User: The target is the small subunit of a P27 family phage terminase from Turicibacter, or possibly one domain of it: MEDKLRGRHDKAHHAREELPDEVKNLYEAIAWHLEGAGILSNLDIDLIEMTAYSIYRMRQAREALDKEGLLIKDGEKFVKNPATNIEKDYQKMFWQGCAQLGLSPVSRAKLSK

The starting binder is a nanobody: EVQLVESGGGLVQPGRSLTLSCAASGFLASDNNVGWYRQAPGKQRELVAAILGGRTTYADSVKGRFTISRDNAKNSIYLQMNSLRPEDTALYYCAADDSDILTLYWGQGTQVTVSS

Predicted starting complex, target first:
Amino acid sequence: MEDKLRGRHDKAHHAREELPDEVKNLYEAIAWHLEGAGILSNLDIDLIEMTAYSIYRMRQAREALDKEGLLIKDGEKFVKNPATNIEKDYQKMFWQGCAQLGLSPVSRAKLSK
Amino acid sequence: EVQLVESGGGLVQPGRSLTLSCAASGFLASDNNVGWYRQAPGKQRELVAAILGGRTTYADSVKGRFTISRDNAKNSIYLQMNSLRPEDTALYYCAADDSDILTLYWGQGTQVTVSS
Repeated sequence: MEDKLRGRHDKAHHAREELPDEVKNLYEAIAWHLEGAGILSNLDIDLIEMTAYSIYRMRQAREALDKEGLLIKDGEKFVKNPATNIEKDYQKMFWQGCAQLGLSPVSRAKLSK
Repeated sequence: EVQLVESGGGLVQPGRSLTLSCAASGFLASDNNVGWYRQAPGKQRELVAAILGGRTTYADSVKGRFTISRDNAKNSIYLQMNSLRPEDTALYYCAADDSDILTLYWGQGTQVTVSS
């Protein structure tokens, strides 16, 4: 399907300069997937950015879980690591962002690895 | 992991041509997305050309002058740059995505300077 149907998409390839380097990389990778699917649009720049931040935050929570475990010590008992909720919340935001952007289930699975 | 190394940059006069090469080491599947970016001093990095999902994309400023191609057998990506202008002066970066995770791999860059 041609560029004419989706409108302009040239600016959407560029992550904003002030973003952390890792978020910029994620932004541009998401934009590449959208362009490969023929659906990248300049109207979605903020949504792409939000989606990139979501996966970035989810990965940070996952790293904490990998180091600390699913349960953490609270006094003499173990409780659920708060990072479990953080990972879940950002994973949901990431999936919602991908769905709103029109990414296929296969593409979303690859992106959430 | 993929490592990307650019070559072919240099000093050229306006109107001349250069071919940039990007050699990938490690596994780069034929369906991985690949591209070229450039960054001029004091400016944001911008996409120049890319092969994304079998589609080629070019920045408006280079359409008709630049051609991206890839040779999967040589694990290499090319940018043919014709009719070079002083505003094409920049550090040119090769990029490729990973087929299994969300990330882009970047080369170190090769300098292209277009000056009389």

Where does it sit?

Reply: Mainly against a helical stretch around target Trp32, whose ring is contacted by binder Asn33, Tyr37, Leu52, Ala95, Asp97 and Leu104. Nearby, Leu102 in the binder's CDR3 loop meets a hydrophobic patch, and framework Arg45 forms a salt bridge with target Glu28. Numbering is sequential along each chain, not by an antibody scheme. All structures and binding effects here are computed, not measured.

User: Call the best design so far the reference, and make each trial on it. Does I101R help or harm binding?

Reply: It is predicted to harm it. Binder Ile101, in CDR3, only grazes target Lys113, and with arginine the nanobody has no reliable placement. A positive charge near that lysine may be unwelcome.

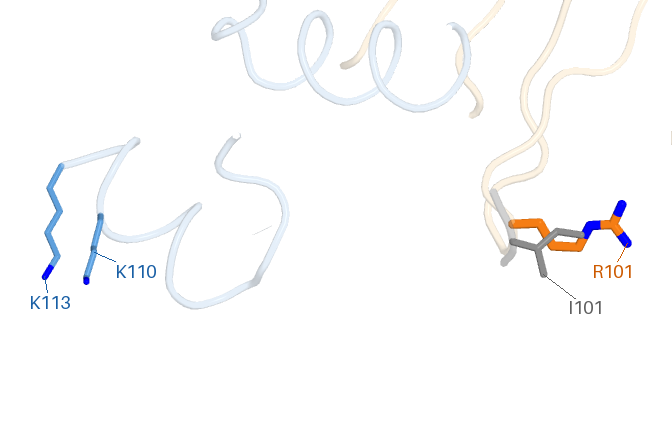
I101R is shown near target Lys110 and Lys113, with the old side chain gray, the new one orange and target residues blue. In every panel, a dashed line is a polar contact in that particular model; the description keeps to bonds found in a majority of the models.

User: Does R55K leave binding better or worse?

Reply: Neither; predicted binding is about equal, so the reference stays. Binder Arg55, in CDR2, has a salt bridge to target Asp3 but lies near the positive Arg6. Lysine makes no lasting contact, so losing an attraction and a repulsion together may even out.

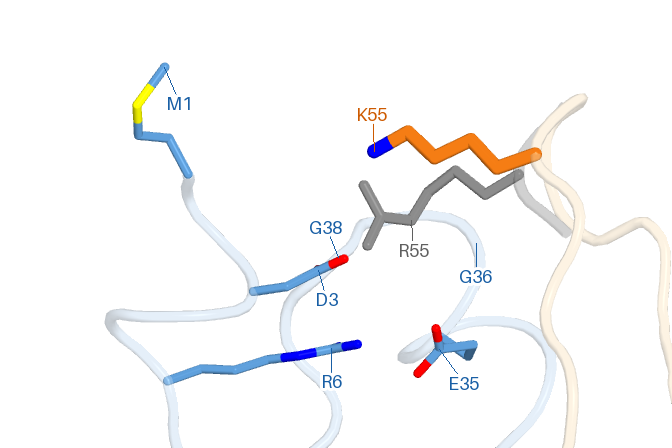
R55K is shown with target Asp3, Arg6 and Glu35.

User: Which binds more tightly, the reference or R55L with I101W?

Reply: The reference, by a wide predicted margin. Leucine cannot keep the salt bridge to target Asp3, and tryptophan adds bulk near target Lys113. The variant's position is uncertain, and neither edit can be blamed alone.

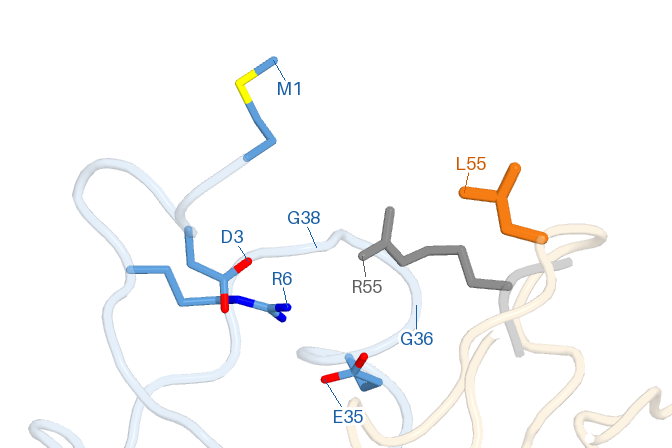
R55L is shown with target Asp3, Arg6 and Glu35.

User: I only have budget for variants that improve binding. Does L102F qualify?

Reply: It doesn't; predicted binding goes down. Binder Leu102 nestles against target Leu26, Ala29, Ile30 and Leu111, while a backbone hydrogen bond links it to Arg59. Phenylalanine yields no dependable complex. It is also hydrophobic, so its larger, flat shape may be the problem.

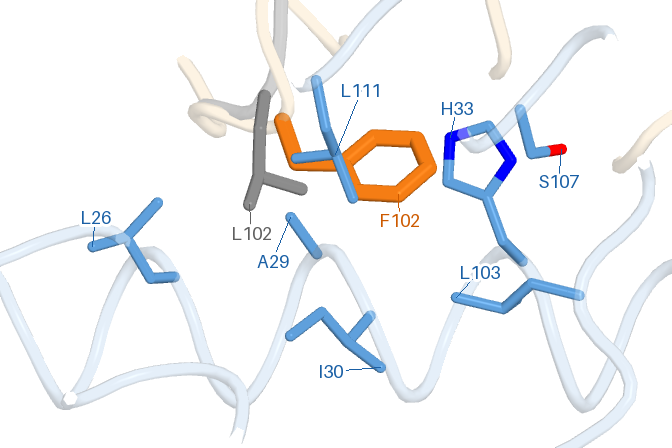
L102F is shown with target Leu26, Ala29, Ile30 and Leu111.

User: Tell me plainly whether A95I helps or harms.

Reply: It harms predicted binding. Binder Ala95, at the base of CDR3, rests its methyl group on target Trp32. Branched isoleucine may crowd the ring, though the variant's structure is too uncertain to show it.

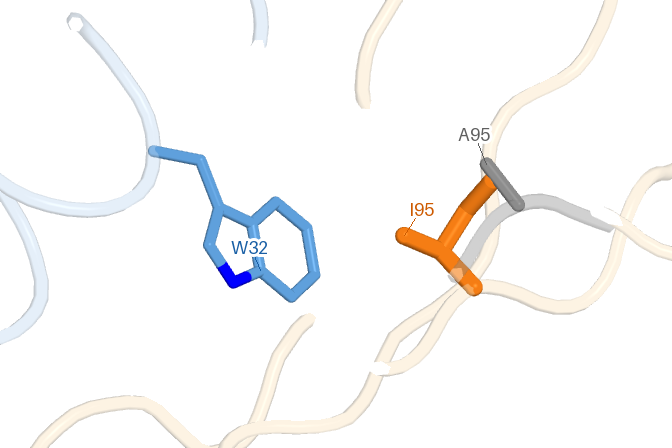
A95I is shown with target Trp32.

User: Is binding better or worse with L52N?

Reply: Far worse, as modelled. Binder Leu52, in CDR2, lies against target Trp32 and Glu35. With asparagine no clear binding arrangement emerges, perhaps because a polar amide replaces nonpolar surface that covers the ring.

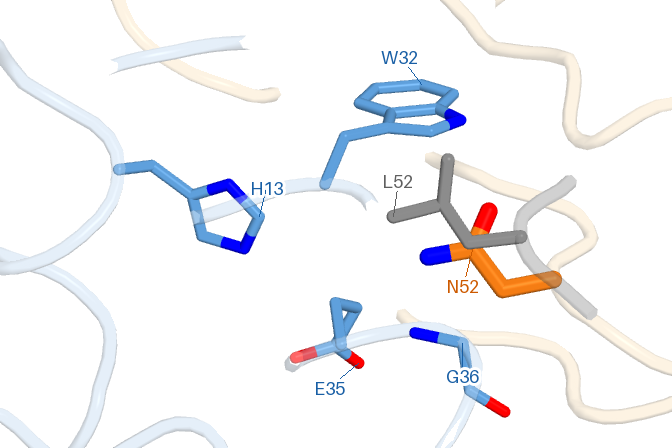
L52N is shown with target Trp32 and Glu35.

User: Compare L52R plus D97L with the reference: which binds more tightly?

Reply: The reference is predicted to, by far. Binder Leu52 and CDR3 Asp97 both touch target Trp32, and the variant cannot be placed with confidence. The edits alter charge and shape around that ring, but their effects cannot be separated.

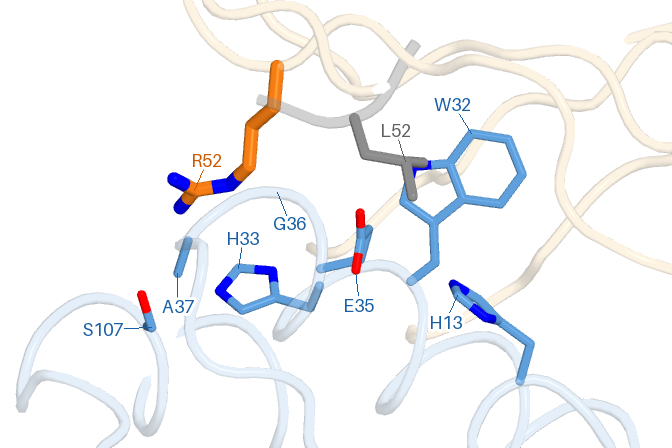
L52R is shown with target Trp32, His33 and Glu35.

User: Does N33V earn a place in my budget?

Reply: No; computed binding falls sharply. Binder Asn33, in CDR1, leans on target Trp32, and valine leaves the docking unresolved. Its branching near the backbone may fit poorly, even beside a hydrophobic ring.

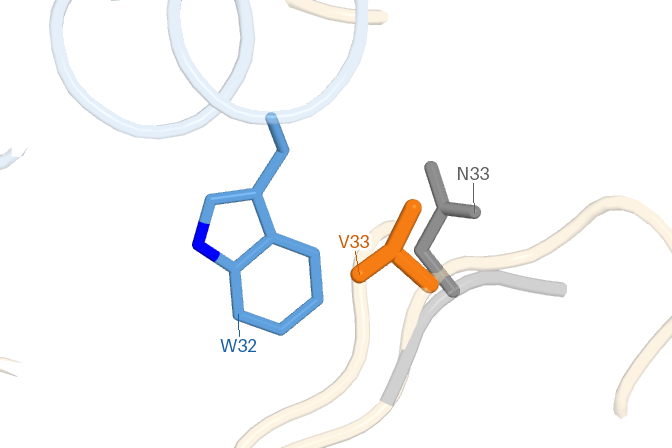
N33V, laid onto the earlier design's pose, is shown with target Trp32.

User: Does D100N help or harm?

Reply: It helps predicted binding and joins the reference. Binder residue 100, in CDR3, only brushes target Lys113 before and after. Elsewhere, binder Arg55 gains a salt bridge to target Glu2, while binder Leu102 loses contact with target Leu111. The edit removes a negative charge with little change in shape, but its local contacts don't explain the gain.

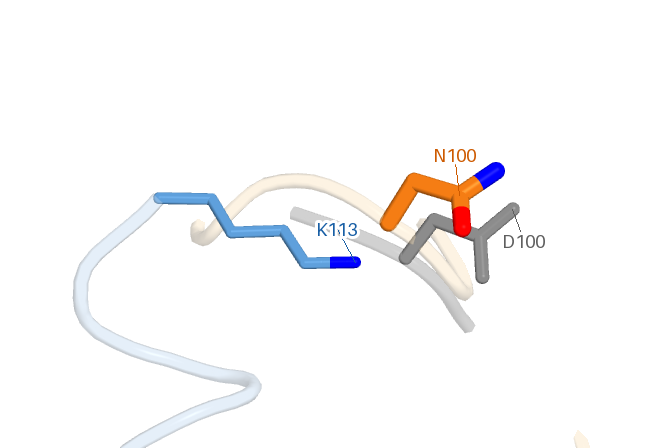
D100N is shown with target Lys113.

User: On this reference, does I101R leave binding better or worse?

Reply: Far worse, by prediction. Binder Ile101 now rests against target Arg59, whereas arginine merely skims Lys110 and Lys113, plausibly a poor trade among positive neighbors.

Other contacts shift too. Binder Arg45 gains bonds to target His14 and Glu28, binder Arg55 loses bonds to target Glu2 and Glu35, and binder Leu102 exchanges target Ile55 for Leu111.

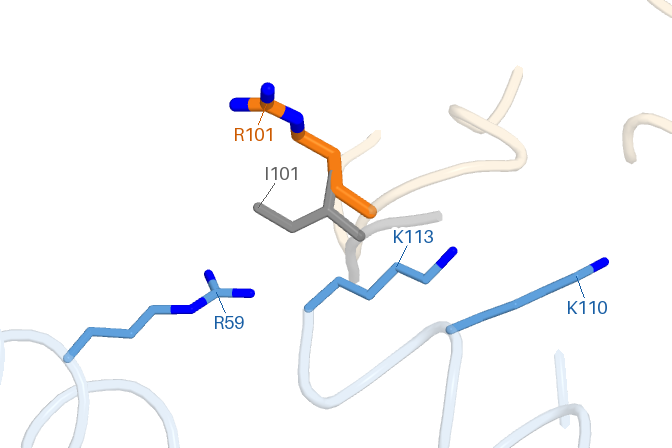
I101R is shown with target Arg59, Lys110 and Lys113.

User: Which binds more tightly, N33Y or the reference?

Reply: The reference, with a large predicted lead. Binder Asn33 sits against target Trp32, and the tyrosine variant finds no convincing fit. A bulky aromatic may be hard to accommodate there.

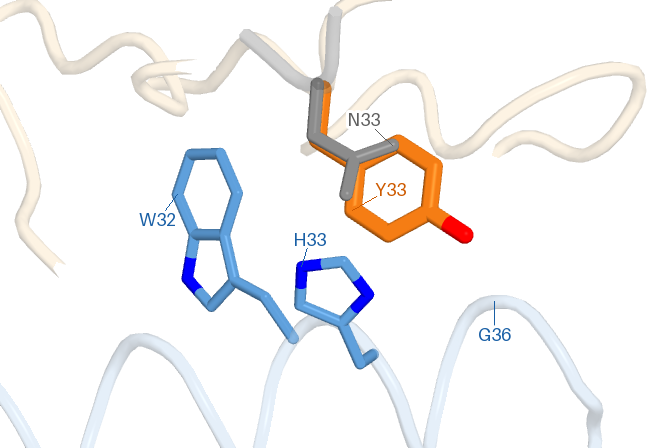
N33Y is shown with target Trp32, His33 and Gly36.

User: Does S99K qualify for the budget?

Reply: It qualifies; predicted binding goes up, and the reference now carries D100N and S99K. Binder Ser99, in CDR3, hardly reaches target Lys110, and the longer, positive lysine has no consistent target partner. The contacts leave this gain unexplained.

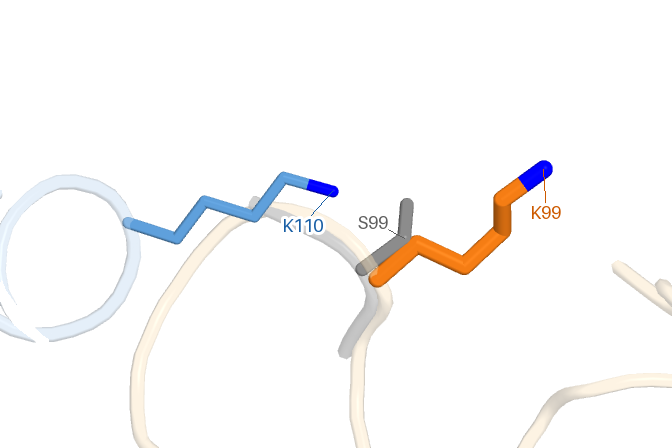
S99K is shown with target Lys110.

User: With those edits in place, does N33Y help or harm?

Reply: It greatly harms modelled binding. Where binder Asn33 touches target Trp32, tyrosine also reaches His33 and Gly36. However, binder Ile101 loses target Arg59, and binder Leu102 loses target Ile55. The larger ring may gain its contacts at the expense of CDR3's seating.

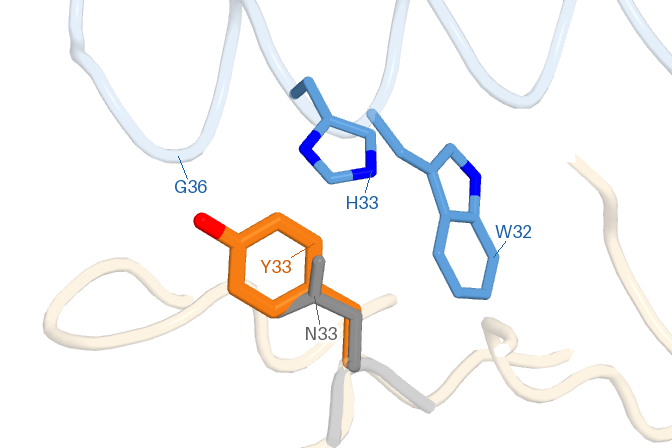
N33Y is shown with target Trp32, His33 and Gly36.

User: Is D97T better or worse than the reference?

Reply: Much worse in predicted binding. Threonine touches target Trp32 just as binder Asp97 does, but binder Arg55, Ile101 and Trp106 lose contacts with target Gly36, Arg59 and Asn25, respectively. Aspartate's charge or shape may help hold the wider interface in position.

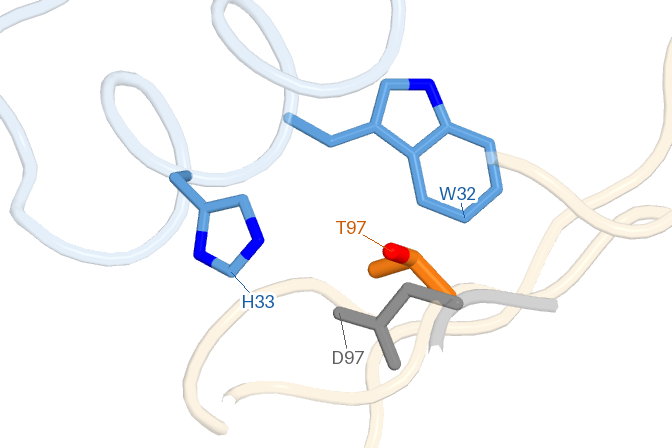
D97T is shown with target Trp32 and His33.

User: Compare N33D plus L102W with the reference: which is tighter?

Reply: The reference is expected to be far tighter. Binder Asn33 contacts target Trp32, and binder Leu102 now fits among target Leu26, Ala29, Ile30, Ile55, Phe94 and Leu111. The variant gives no trustworthy complex. Charge beside the ring, bulk in the patch, or both could be responsible.

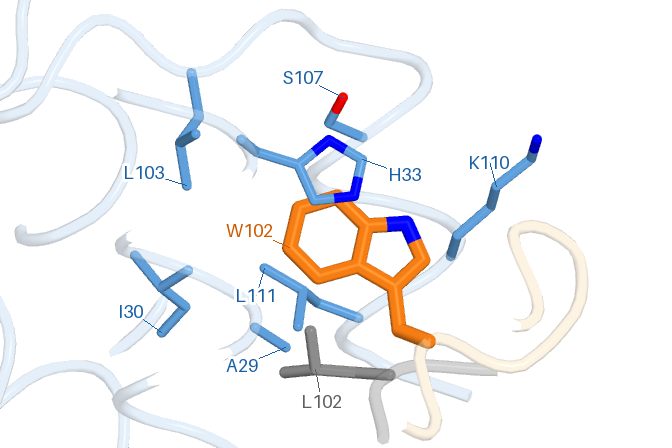
L102W is shown with target Ala29, Ile30, His33 and Leu111.

User: Does R55K with A95H merit the budget?

Reply: It doesn't; predicted binding drops steeply. Binder Arg55, still near target Arg6, now touches Gly36 and holds Glu35 through a salt bridge and a hydrogen bond to its backbone. Binder Ala95 meets target Trp32. The variant's contacts are uncertain. Histidine may crowd the ring, but R55K was neutral when Arg55 had different partners, so either edit could contribute.

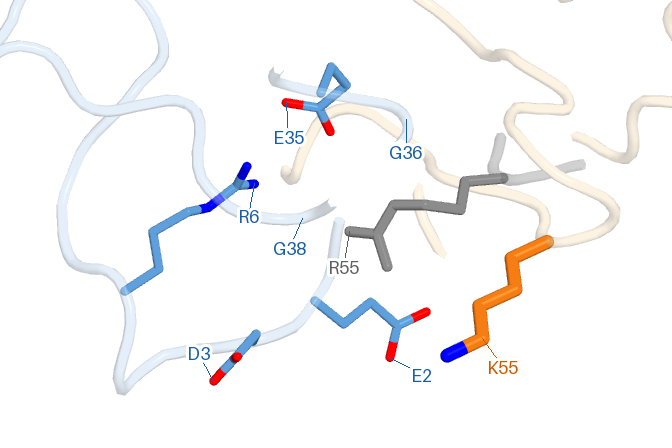
R55K is shown with target Arg6, Glu35 and Gly36.

User: Tell me plainly whether V34Y helps or harms.

Reply: It harms computed binding. Binder residue 34, in CDR1, scarcely meets target Trp32 as either valine or tyrosine, so the contacts offer no explanation. The larger side chain might disturb the nanobody's own packing.

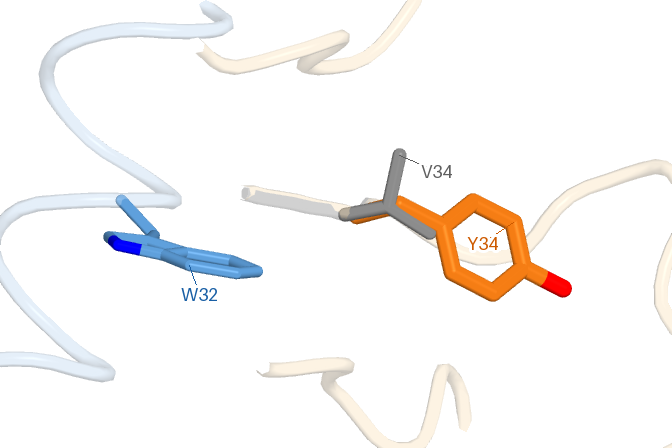
V34Y is shown with target Trp32.

User: Do G35L and A95S together leave binding better or worse?

Reply: Far worse, in the prediction. Binder Gly35, in CDR1, lies at the fringe of target Trp32, while binder Ala95 sits against it. The variant has no well-defined placement. Leucine adds bulk and serine adds polarity near the ring, and either might spoil the fit.

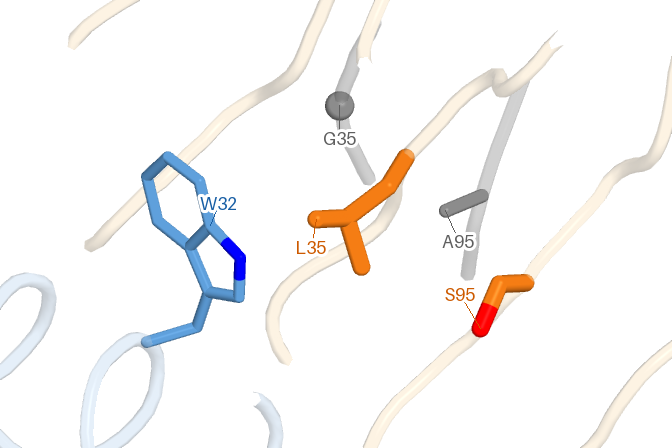
G35L and A95S are shown with target Trp32.

User: Which binds more tightly, I101R with T103W or the reference?

Reply: The variant is predicted to, and it becomes the reference. Binder Thr103, in CDR3, hydrogen-bonds to target Asn25, whereas tryptophan spreads across Glu22, Asn25 and Leu26. Binder residue 101 trades packing against target Arg59 for a like charge beside it, and binder Trp106 loses its hydrogen bond to target Asn25.

The broad ring covering more helix is a plausible source of the gain, since I101R alone hurts earlier references. But no trial isolates T103W, so the result belongs to the pair.

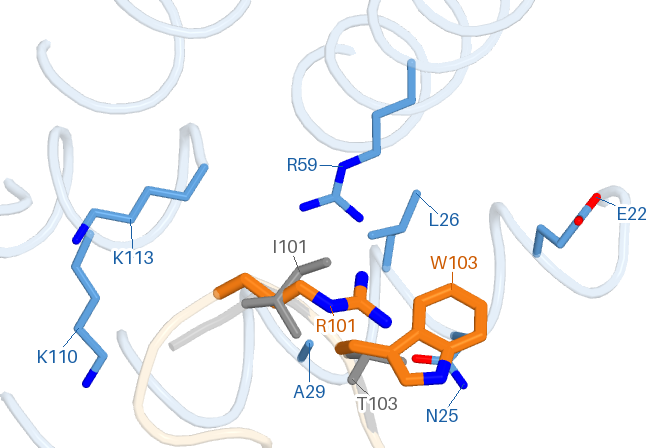
T103W and I101R are shown with target Glu22, Asn25, Leu26 and Arg59.

User: Which design is best overall?

Reply: The one carrying S99K, D100N, I101R and T103W. It has a confidently modelled interface and is predicted to bind far better than the start: EVQLVESGGGLVQPGRSLTLSCAASGFLASDNNVGWYRQAPGKQRELVAAILGGRTTYADSVKGRFTISRDNAKNSIYLQMNSLRPEDTALYYCAADDKNRLWLYWGQGTQVTVSS

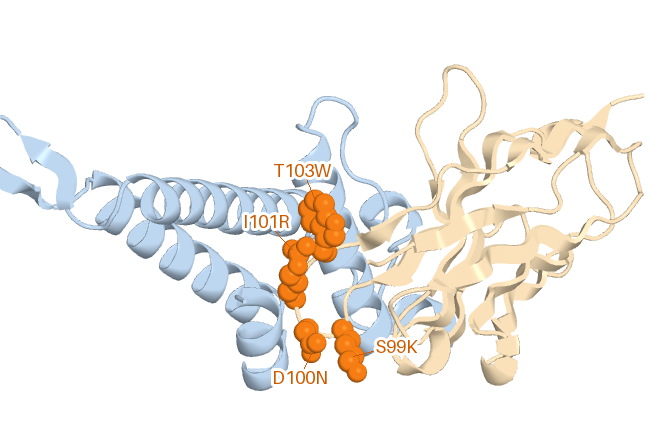
The whole final complex is shown with the target pale blue, the binder pale orange and side chains that differ from the start as orange spheres.

User: What does this target want from a binder?

Reply: The predictions favor preserving the fit around target Trp32: compact, polar Asn33 and Asp97, small Ala95 and hydrophobic Leu52 on the binder, alongside the unedited Tyr37 and Leu104. They also favor leucine over an aromatic at binder position 102, in the patch around target Leu26, Ala29 and Ile30. Binder Arg45 and Arg55 supply positive partners for target Glu28 and Glu35, although lysine at 55 is tolerated in the starting design.

The room for predicted improvement lies in CDR3 around Leu102: lysine at 99, neutral asparagine at 100, and a broad tryptophan at 103 together with arginine at 101. Positive charge is no general recipe, since I101R alone fares worse. The predictions favor avoiding that lone edit, tyrosine at 34, and added bulk or altered polarity around target Trp32, even where a larger side chain reaches more of the target.